Q: The target is translation initiation factor IF-3 from Pseudomonadota, and the binder is a small three-helix protein. Every structure and every outcome discussed here is computed, not measured, so any of them could be wrong.

Target sequence: MEEFAIAIRRGRGRPQQPEAPKDRINKAITGTPEVRLIDAEGEQAGVVSIQDALAQAADAGLDLVEITAKANPPVCKIMDYGKYLYQQQKKQHEAKKKQKQVQLKEVKFRPGTEEGDYQVKLRNLVKFLEKGDRVKVTIWFRGREITHKELGLKVLERVRDDIQEFGTVEQMPKMEGRQMQMMVAPIKKK
Starting binder: SEEARLTRAILRMLAESDFEEDVRRFIEDQLYYVATLGMSRHGRITRLRMVKEFAEEEIAAAQ

Predicted complex (target, then binder):
């Protein structure tokens, strides 16, 4: 085992272990004296001992991979597992990337937000932007507050000014029913 | 060894490049699997070469 592989597990401040693959390979195939073997070319070699199956895989410079554990005896195949697993995981990665949606957070203010509450919500907004999230900044008007839309606009303009170092306005303030909305995107670093 | 050389190249790219988080996680997961899954030497080298190519392509695409 190369020392660099050990270092990557320890070099991150927070160890993150990926989801274990479901497959059993090589020495991890236990609990059976015999297996039904499929060779590297896809031909059935019949039922052989687990020792003979492992030896055949090692002679080919490949891996013995358990395909069907529920069969009796279990079915195993000789293959290049490094290539097989990488291709499967790359497909999953690309599928997740296509399904990935931009994280959208929401921060709500009142038209008459007090300074203490403003600062708390501003800090949360900045934290979302620093994480790379887009944020919908919303003013909710209740009752007679809707007659003072200018107060809501002032709050959103203050937020815009206060976040200049962390984000940019994608969508200027606009009314949607009883709320005024502004969209903010994080500043992208190179 | 070839395995060590490939691993060092990938680690260098992880240290010097600004990968998106999910791309960075994918590359790191591949290195973890190479270290832990008990695959053959050929399988480890094949996987490392494919990961190195993937990382290089991601760097080029980001420019």
């Amino acid at each position: 085992m190369e020392e660099f592989a050990i270092a990557i597990r320890r070099g991150r401040g927070r160890p993150q272990q990926p989801e274990a693959p479901k497959d059993r390979i090589n020495k991890a195939i236990t609990g059976t004296p015999e297996v039904r073997l499929i060779d590297a070319e896809g031909e059935q070699a019949g039922v052989v001992s687990i020792q003979d199956a492992l030896a055949q895989a090692a002679d080919a410079g490949l891996d013995l991979v358990e395909i069907t554990a529920k069969a009796n005896p279990p079915v195993c195949k000789i293959m290049d597992y490094g290539k097989y697993l990488y291709q499967q995981q790359k497909k999953q990665h690309e599928a997740k990337k296509k399904q990935k949606q931009v994280q959208l957070k929401e921060v709500k203010f009142r038209p008459g937000t007090e300074e203490g509450d403003y600062q708390v919500k501003l800090r949360n907004l900045v934290k979302f932007l620093e994480k790379g999230d887009r944020v919908k900044v919303t003013i909710w008007f209740r009752g007679r507050e809707i007659t003072h839309k200018e107060l809501g606009l002032k709050v959103l303009e203050r937020v815009r000014d206060d976040i200049q170092e962390f984000g940019t306005v994608e969508q200027m303030p606009k009314m949607e029913g009883r709320q005024m909305q502004m969209m903010v995107a994080p500043i992208k670093k190179k | 060894s070839e395995e060590a050389r490939l691993t060092r190249a990938i680690l260098r790219m992880l240290a010097e490049s600004d990968f998106e988080e999910d791309v960075r996680r994918f590359i790191e997961d591949q290195l973890y699997y190479v270290a832990t899954l008990g695959m053959s030497r050929h399988g480890r080298i094949t996987r490392l070469r494919m990961v190195k190519e993937f990382a290089e392509e991601e760097i080029a695409a980001a420019q």

The first round changes one residue on the binder's helix 1, L11Y. Does it strengthen the binding of the binder to the target?

A: No, predicted binding stays about the same, so the starting design remains the incumbent. Leu11 rests against the target's Phe4, while Tyr11 leans on the target's Ile8 instead. One apolar contact is exchanged for another, which probably explains the even result.

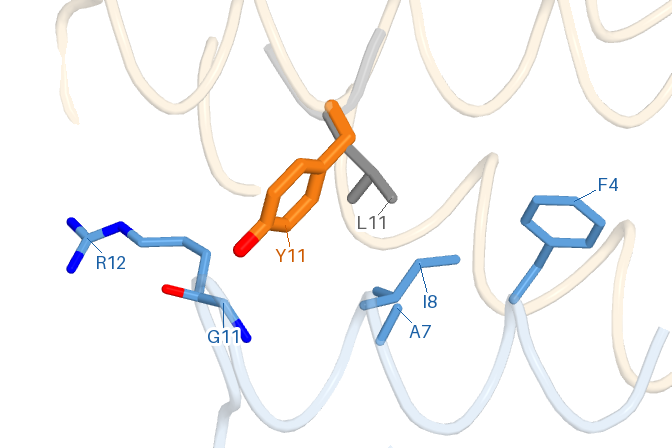
L11Y, with the old side chain in gray, the new one in orange and target residues including Phe4 and Ile8 in blue. In every panel, a dashed line is a polar contact in that particular model; the text follows the consensus of the predictions, so the two can differ.

Q: On helix 2, the substitution is Y32R. How should this variant be ranked against the incumbent in binding the target?

A: Far above it, by prediction, and Y32R is carried forward as the new incumbent. The contacts don't explain why. Tyr32 lies against the target's Gln17 and Pro18, whereas Arg32 makes only slight contact with Phe4. Elsewhere, the binder's Tyr33 gains a contact with the target's Ala20, but Ser40 loses Leu62, Arg47 loses its packing on Tyr86, and Met50 loses a backbone hydrogen bond to Tyr86. On contacts alone, this would look like a loss.

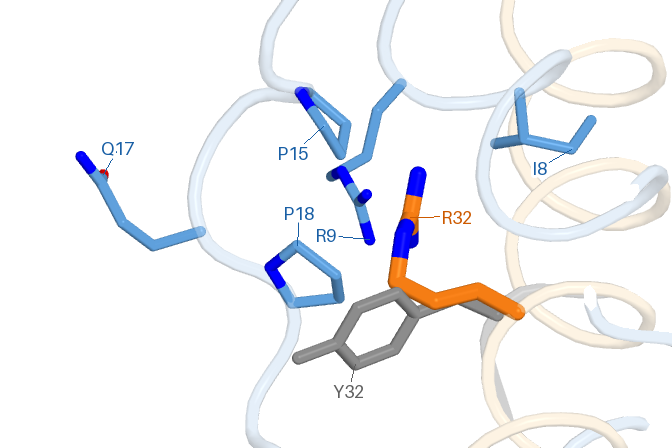
Y32R beside target residues Ile8, Arg9, Pro15, Gln17 and Pro18.

Q: Now two substitutions arrive together, A35L + V51E, the first near the end of helix 2 and the second on helix 3. Comment on whether the pair favours or disfavours binding to the target.

A: It disfavours binding, and by a wide margin in the model; the incumbent stays. Ala35 has no steady partner on the target, and Leu35 gains three: Met1, Ala5 and Ile8. Val51 packs against the target's Tyr86, and Glu51 hardly meets it. A charged side chain replacing an apolar one beside an aromatic ring may be the costly part, but the round doesn't separate the two changes.

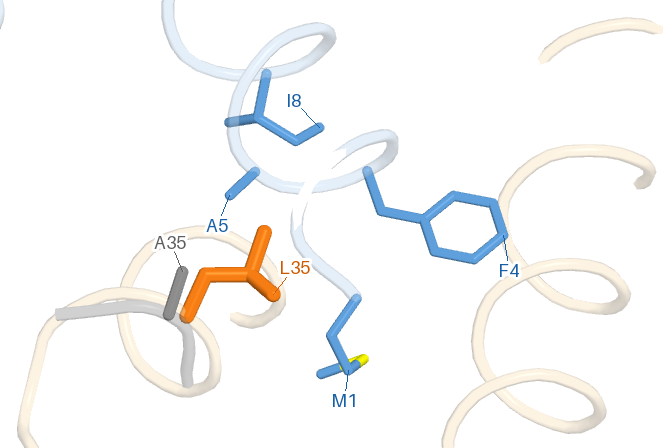
A35L, with target residues Met1, Phe4, Ala5 and Ile8.

Q: G43S places a small polar side chain at the start of helix 3. Is it a neutral change as far as binding goes?

A: No, it's predicted to be detrimental, and the incumbent is kept. Gly43 only brushes the target's Asp63, Asp80 and Gly82. Ser43 hydrogen-bonds to Asp63 and Asp80 and to the backbone of Tyr81 and Gly82, yet the variant ranks lower. The contacts don't account for that; perhaps there is little room for anything larger than glycine.

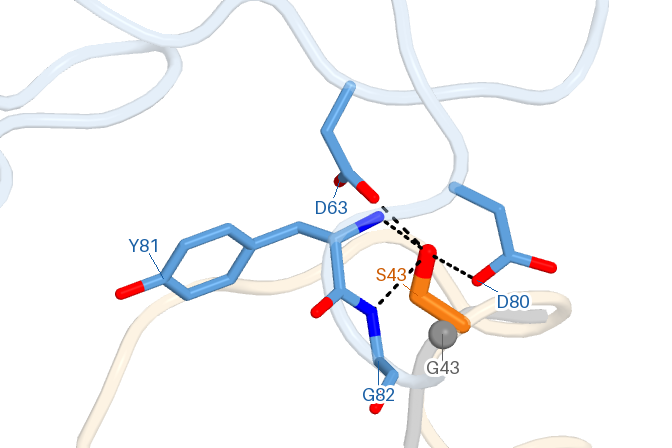
G43S, with target residues Asp63, Asp80, Tyr81 and Gly82.

Q: Back on helix 2, F26E exchanges an aromatic residue for an acidic one. Does it strengthen the binding of the binder to the target?

A: No, predicted binding gets much weaker, and Phe26 stays in the incumbent. Phe26 packs on four target residues, Tyr86, Gln89, Lys90 and His93. The model can't place Glu26 reliably. A negative charge might seem a good match for Lys90, but it apparently doesn't make up for losing a large aromatic surface.

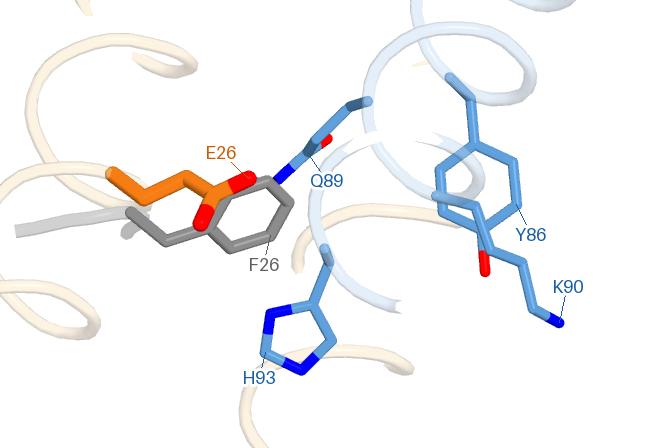
F26E, with target residues Tyr86, Gln89, Lys90 and His93.

Q: The next pair is L37F + F54V, one in the loop after helix 2 and the other on helix 3. How should this variant be ranked against the incumbent in binding the target?

A: Far below it, according to the predictions, so neither substitution is kept. Leu37 packs on the target's Pro21 and Tyr81, and Phe54 packs on Lys90. Neither replacement settles into a dependable position. Valine is smaller than phenylalanine and has no ring, so it may cover Lys90 less well, but the blame can't be divided between the two.

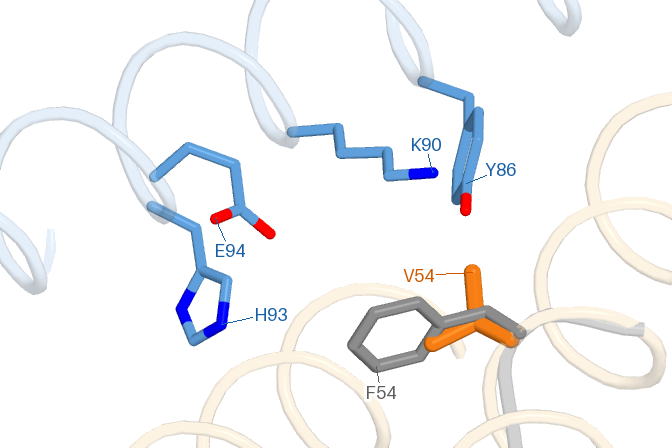
F54V laid onto the earlier design's pose, with target residues Tyr86, Lys90, His93 and Glu94.

Q: H42G + F54Y changes two positions on helix 3. Comment on whether the pair favours or disfavours binding to the target.

A: It favours binding in the predictions, and both substitutions join Y32R in a new incumbent. His42 gives up a hydrogen bond to the target's Asp80, and Gly42 merely grazes Gly61. Tyr54 keeps the packing on Lys90 and adds a hydrogen bond to His93, which a phenylalanine side chain can't form. Nearby, Met50 regains its backbone hydrogen bond to Tyr86, and the binder's Glu58 forms a salt bridge with Lys97. The gains around Tyr54 are a plausible reason, though the pair is never split.

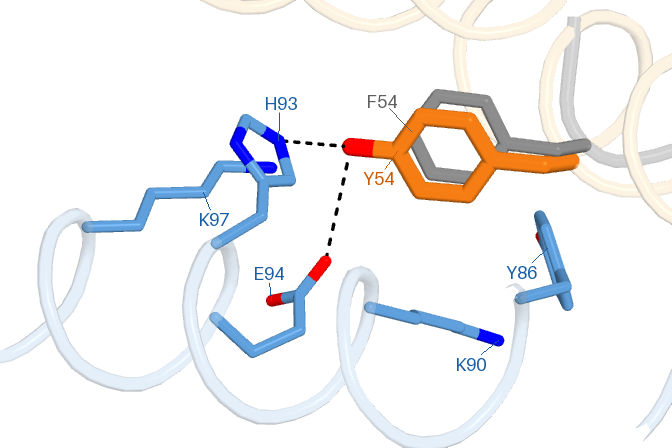
F54Y, with target residues Tyr86, Lys90, His93, Glu94 and Lys97.

Q: G43S returns, this time next to Gly42 instead of His42. Is it a neutral change as far as binding goes?

A: No, it's detrimental by prediction here too, and the incumbent keeps Gly43. Ser43 makes the same hydrogen bonds as before, to Asp63, Asp80 and the backbone of Tyr81 and Gly82. The binder's Glu28 even gains a salt bridge with the target's Arg14. Extra polar contacts again fail to bring a better ranking, which is consistent with a preference for glycine's small size.

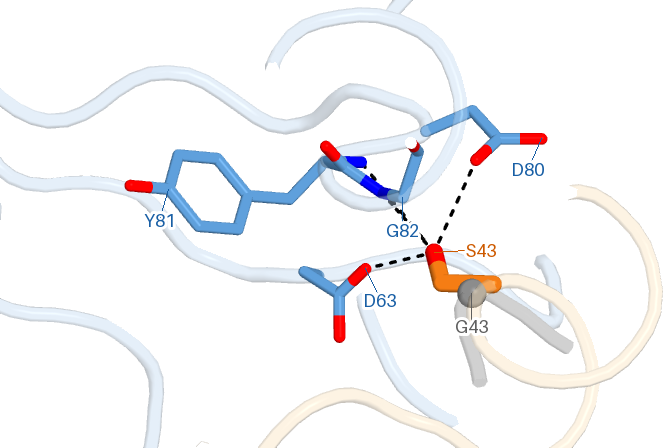
G43S in the later incumbent, with target residues Asp63, Asp80, Tyr81 and Gly82.

Q: G42R + G43N fills both neighbouring glycines with longer side chains. Does it strengthen the binding of the binder to the target?

A: No, binding is predicted to become much weaker, and both glycines remain. They touch the target only lightly, Gly42 at Gly61 and Gly43 at Asp63, Asp80 and Gly82. Neither Arg42 nor Asn43 finds a trustworthy pose. Arginine's positive charge might be expected to suit the nearby aspartates, but the added bulk may outweigh that. The round can't say which substitution does more harm.

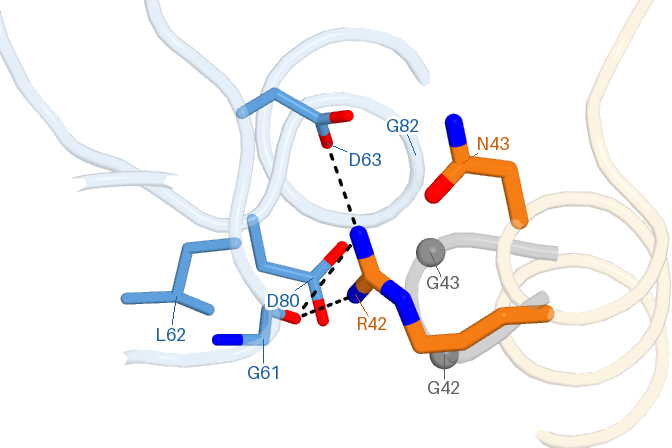
G42R and G43N, with target residues Gly61, Leu62, Asp63, Asp80 and Gly82.

Q: R32Y restores the tyrosine of the starting design on helix 2. How should this variant be ranked against the incumbent in binding the target?

A: Far below it in the model, so Arg32 stays. Arg32 lightly touches the target's Ile8 and Pro18. Tyr32 packs on Ala5, Arg9, Gln17 and Pro18 and hydrogen-bonds to Gln17, so it has more contacts and a much poorer ranking. The contacts leave this unexplained, but the preference for arginine over tyrosine now holds in two different backgrounds.

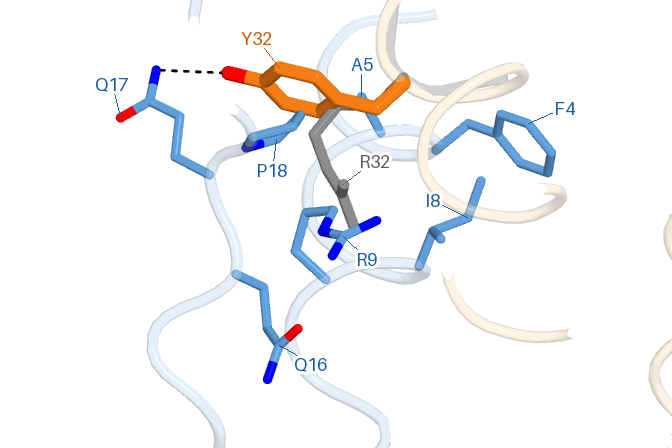
R32Y, with target residues Phe4, Ala5, Ile8, Arg9, Gln16, Gln17 and Pro18.

Q: Two helix 2 positions change in E28Q + A35I. Comment on whether the pair favours or disfavours binding to the target.

A: It disfavours binding strongly, as predicted, and the incumbent is unchanged. Glu28 has slight contact with the target's Ala7 and Ile8, and Gln28 has none that lasts. Position 35 lacks a steady partner with either alanine or isoleucine. Glutamine removes a negative charge close to the target's basic Arg12 and Arg14, which may matter, but the two substitutions aren't tested apart.

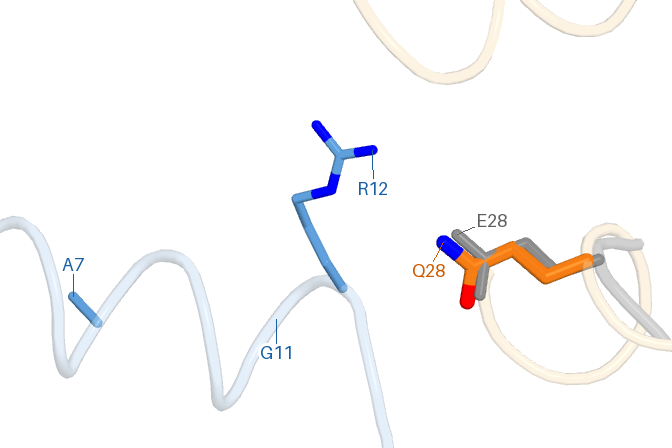
E28Q, with target residues Ala7, Gly11 and Arg12.

Q: On helix 3, R47M replaces a charged side chain with an apolar one. Is it a neutral change as far as binding goes?

A: No, it's beneficial by prediction, and R47M is carried forward in a new incumbent. Arg47 packs on the target's Gly82, Leu85 and Tyr86 and hydrogen-bonds to Gln89. Met47 keeps all the packing and drops the hydrogen bond. The binder's Gln30 now packs on Gln89 instead of hydrogen-bonding to it, Tyr33 reaches Leu85, and Met50 loses its backbone hydrogen bond to Tyr86. An uncharged, apolar chain probably suits Leu85 and Tyr86 better.

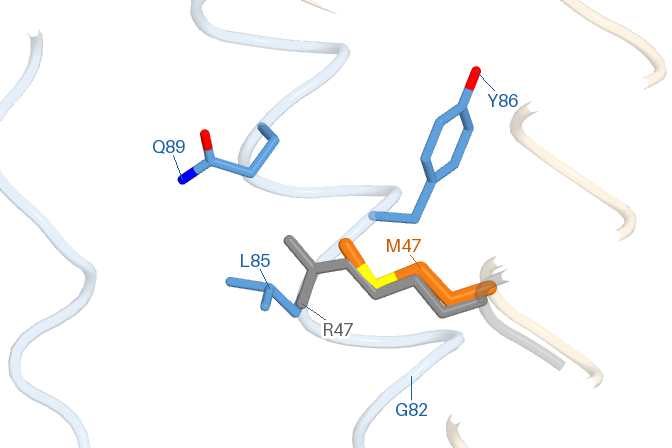
R47M, with target residues Gly82, Leu85, Tyr86 and Gln89.

Q: A35V is a small enlargement near the end of helix 2. Does it strengthen the binding of the binder to the target?

A: No, predicted binding stays about the same, and the incumbent keeps Ala35. In this background Ala35 packs on the target's Phe4 and Ala5, while Val35 has no lasting contact. Losing those contacts costs nothing noticeable, so they probably contribute little.

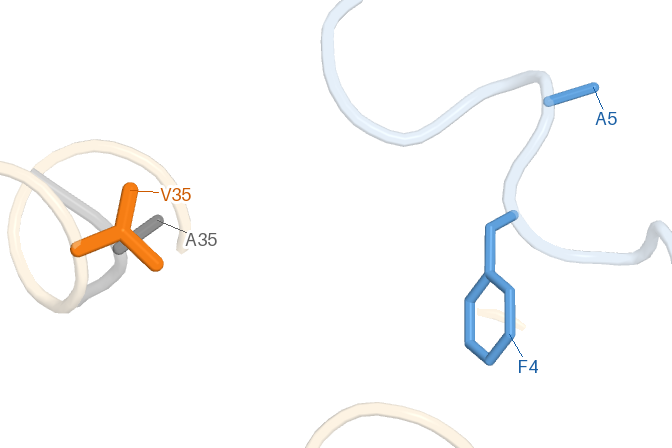
A35V, with target residues Phe4 and Ala5.

Q: F26T + M50G trims two side chains, one on helix 2 and one on helix 3. How should this variant be ranked against the incumbent in binding the target?

A: Far below it, the predictions say, so both original residues stay. Phe26 covers Tyr86, Gln89, Lys90 and His93 on the target, and Thr26 holds none of them steadily. Met50 packs on Lys83 and Tyr86, and Gly50 scarcely reaches Tyr86. The whole pose shifts, and the binder's Gln30, Thr46 and Met47 lose packing on Gln89, Asp80 and Tyr86 respectively. Less apolar surface is the likely cause, with the two shares unknown.

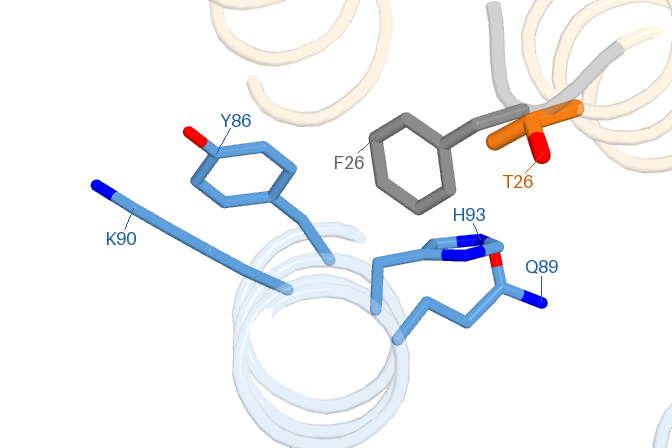
F26T, with target residues Tyr86, Gln89, Lys90 and His93.

Q: G43N tests asparagine alone at the start of helix 3. Comment on whether it favours or disfavours binding to the target.

A: It disfavours binding in the model, and Gly43 is retained. Asn43 packs on the target's Leu62, Asp63 and Asp80, and hydrogen-bonds to Asp63 and to the backbone of Met79. Met39 also gains a contact with Asp63. In exchange, the binder's Thr46 loses its hydrogen bond to Asp80 and its packing on Asp80 and Lys83. The larger side chain may be disturbing its neighbour.

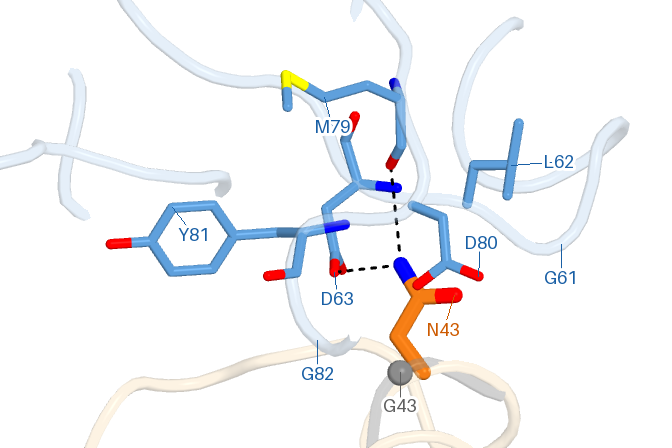
G43N, with target residues Gly61, Leu62, Asp63, Met79, Asp80, Tyr81 and Gly82.

Q: A35H puts a polar ring near the end of helix 2. Is it a neutral change as far as binding goes?

A: Yes, neutral by prediction, and the incumbent stands. His35 loses Ala35's packing on the target's Phe4 and Ala5 and gains no steady contact. As with valine, the ranking hardly moves, so this position seems to carry little of the binding.

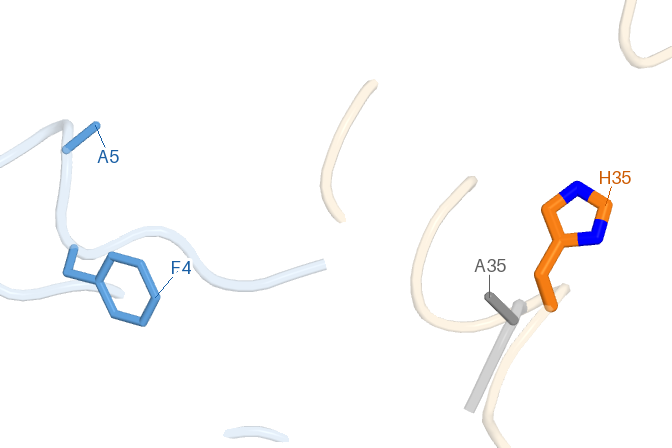
A35H, with target residues Phe4 and Ala5.

Q: Which design is the overall best, and what does it carry?

A: The incumbent with Y32R, H42G, F54Y and R47M, predicted to bind far better than the starting design.

Final binder: SEEARLTRAILRMLAESDFEEDVRRFIEDQLRYVATLGMSRGGRITMLRMVKEYAEEEIAAAQ

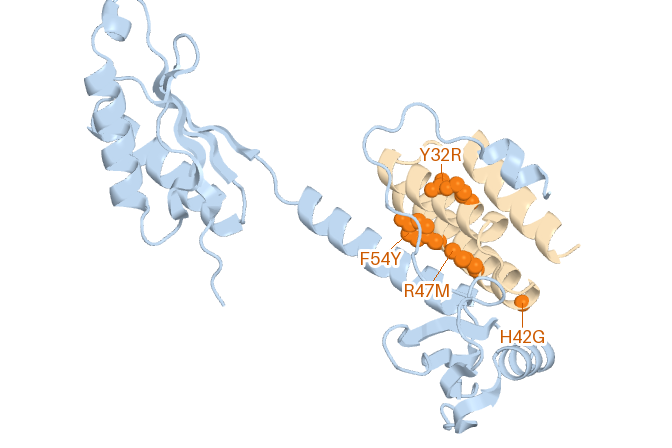
The whole final complex, with the target in pale blue, the binder in pale orange and the side chains that differ from the start as orange spheres.

Q: What does this target want from a binder?

A: The predictions favor an apolar and aromatic face against the target's helix from Tyr81 to His93. Phe26 is central: glutamate there ranks far lower, and threonine does too, though alongside M50G. Met47, Met50 and Val51 line Leu85 and Tyr86, and methionine outranks arginine at 47. Tyrosine suits position 54, where it can pack on Lys90 and hydrogen-bond to His93, although its benefit was seen only together with H42G.

At the edges, Ser40 and Thr46 supply polar contacts to Asp63 and Asp80, Leu37 and Tyr33 cover Pro21, and Leu11 meets Phe4, though tyrosine does as well at 11. Position 32 favors arginine over tyrosine, for reasons the contacts don't show. Position 43 should stay glycine, since serine and asparagine both rank lower despite new hydrogen bonds. Position 35 tolerates alanine, valine or histidine, while leucine and isoleucine appear only in losing pairs.

What to avoid is trading apolar surface for charge against Tyr86, crowding Gly43, or judging a substitution by its number of contacts alone.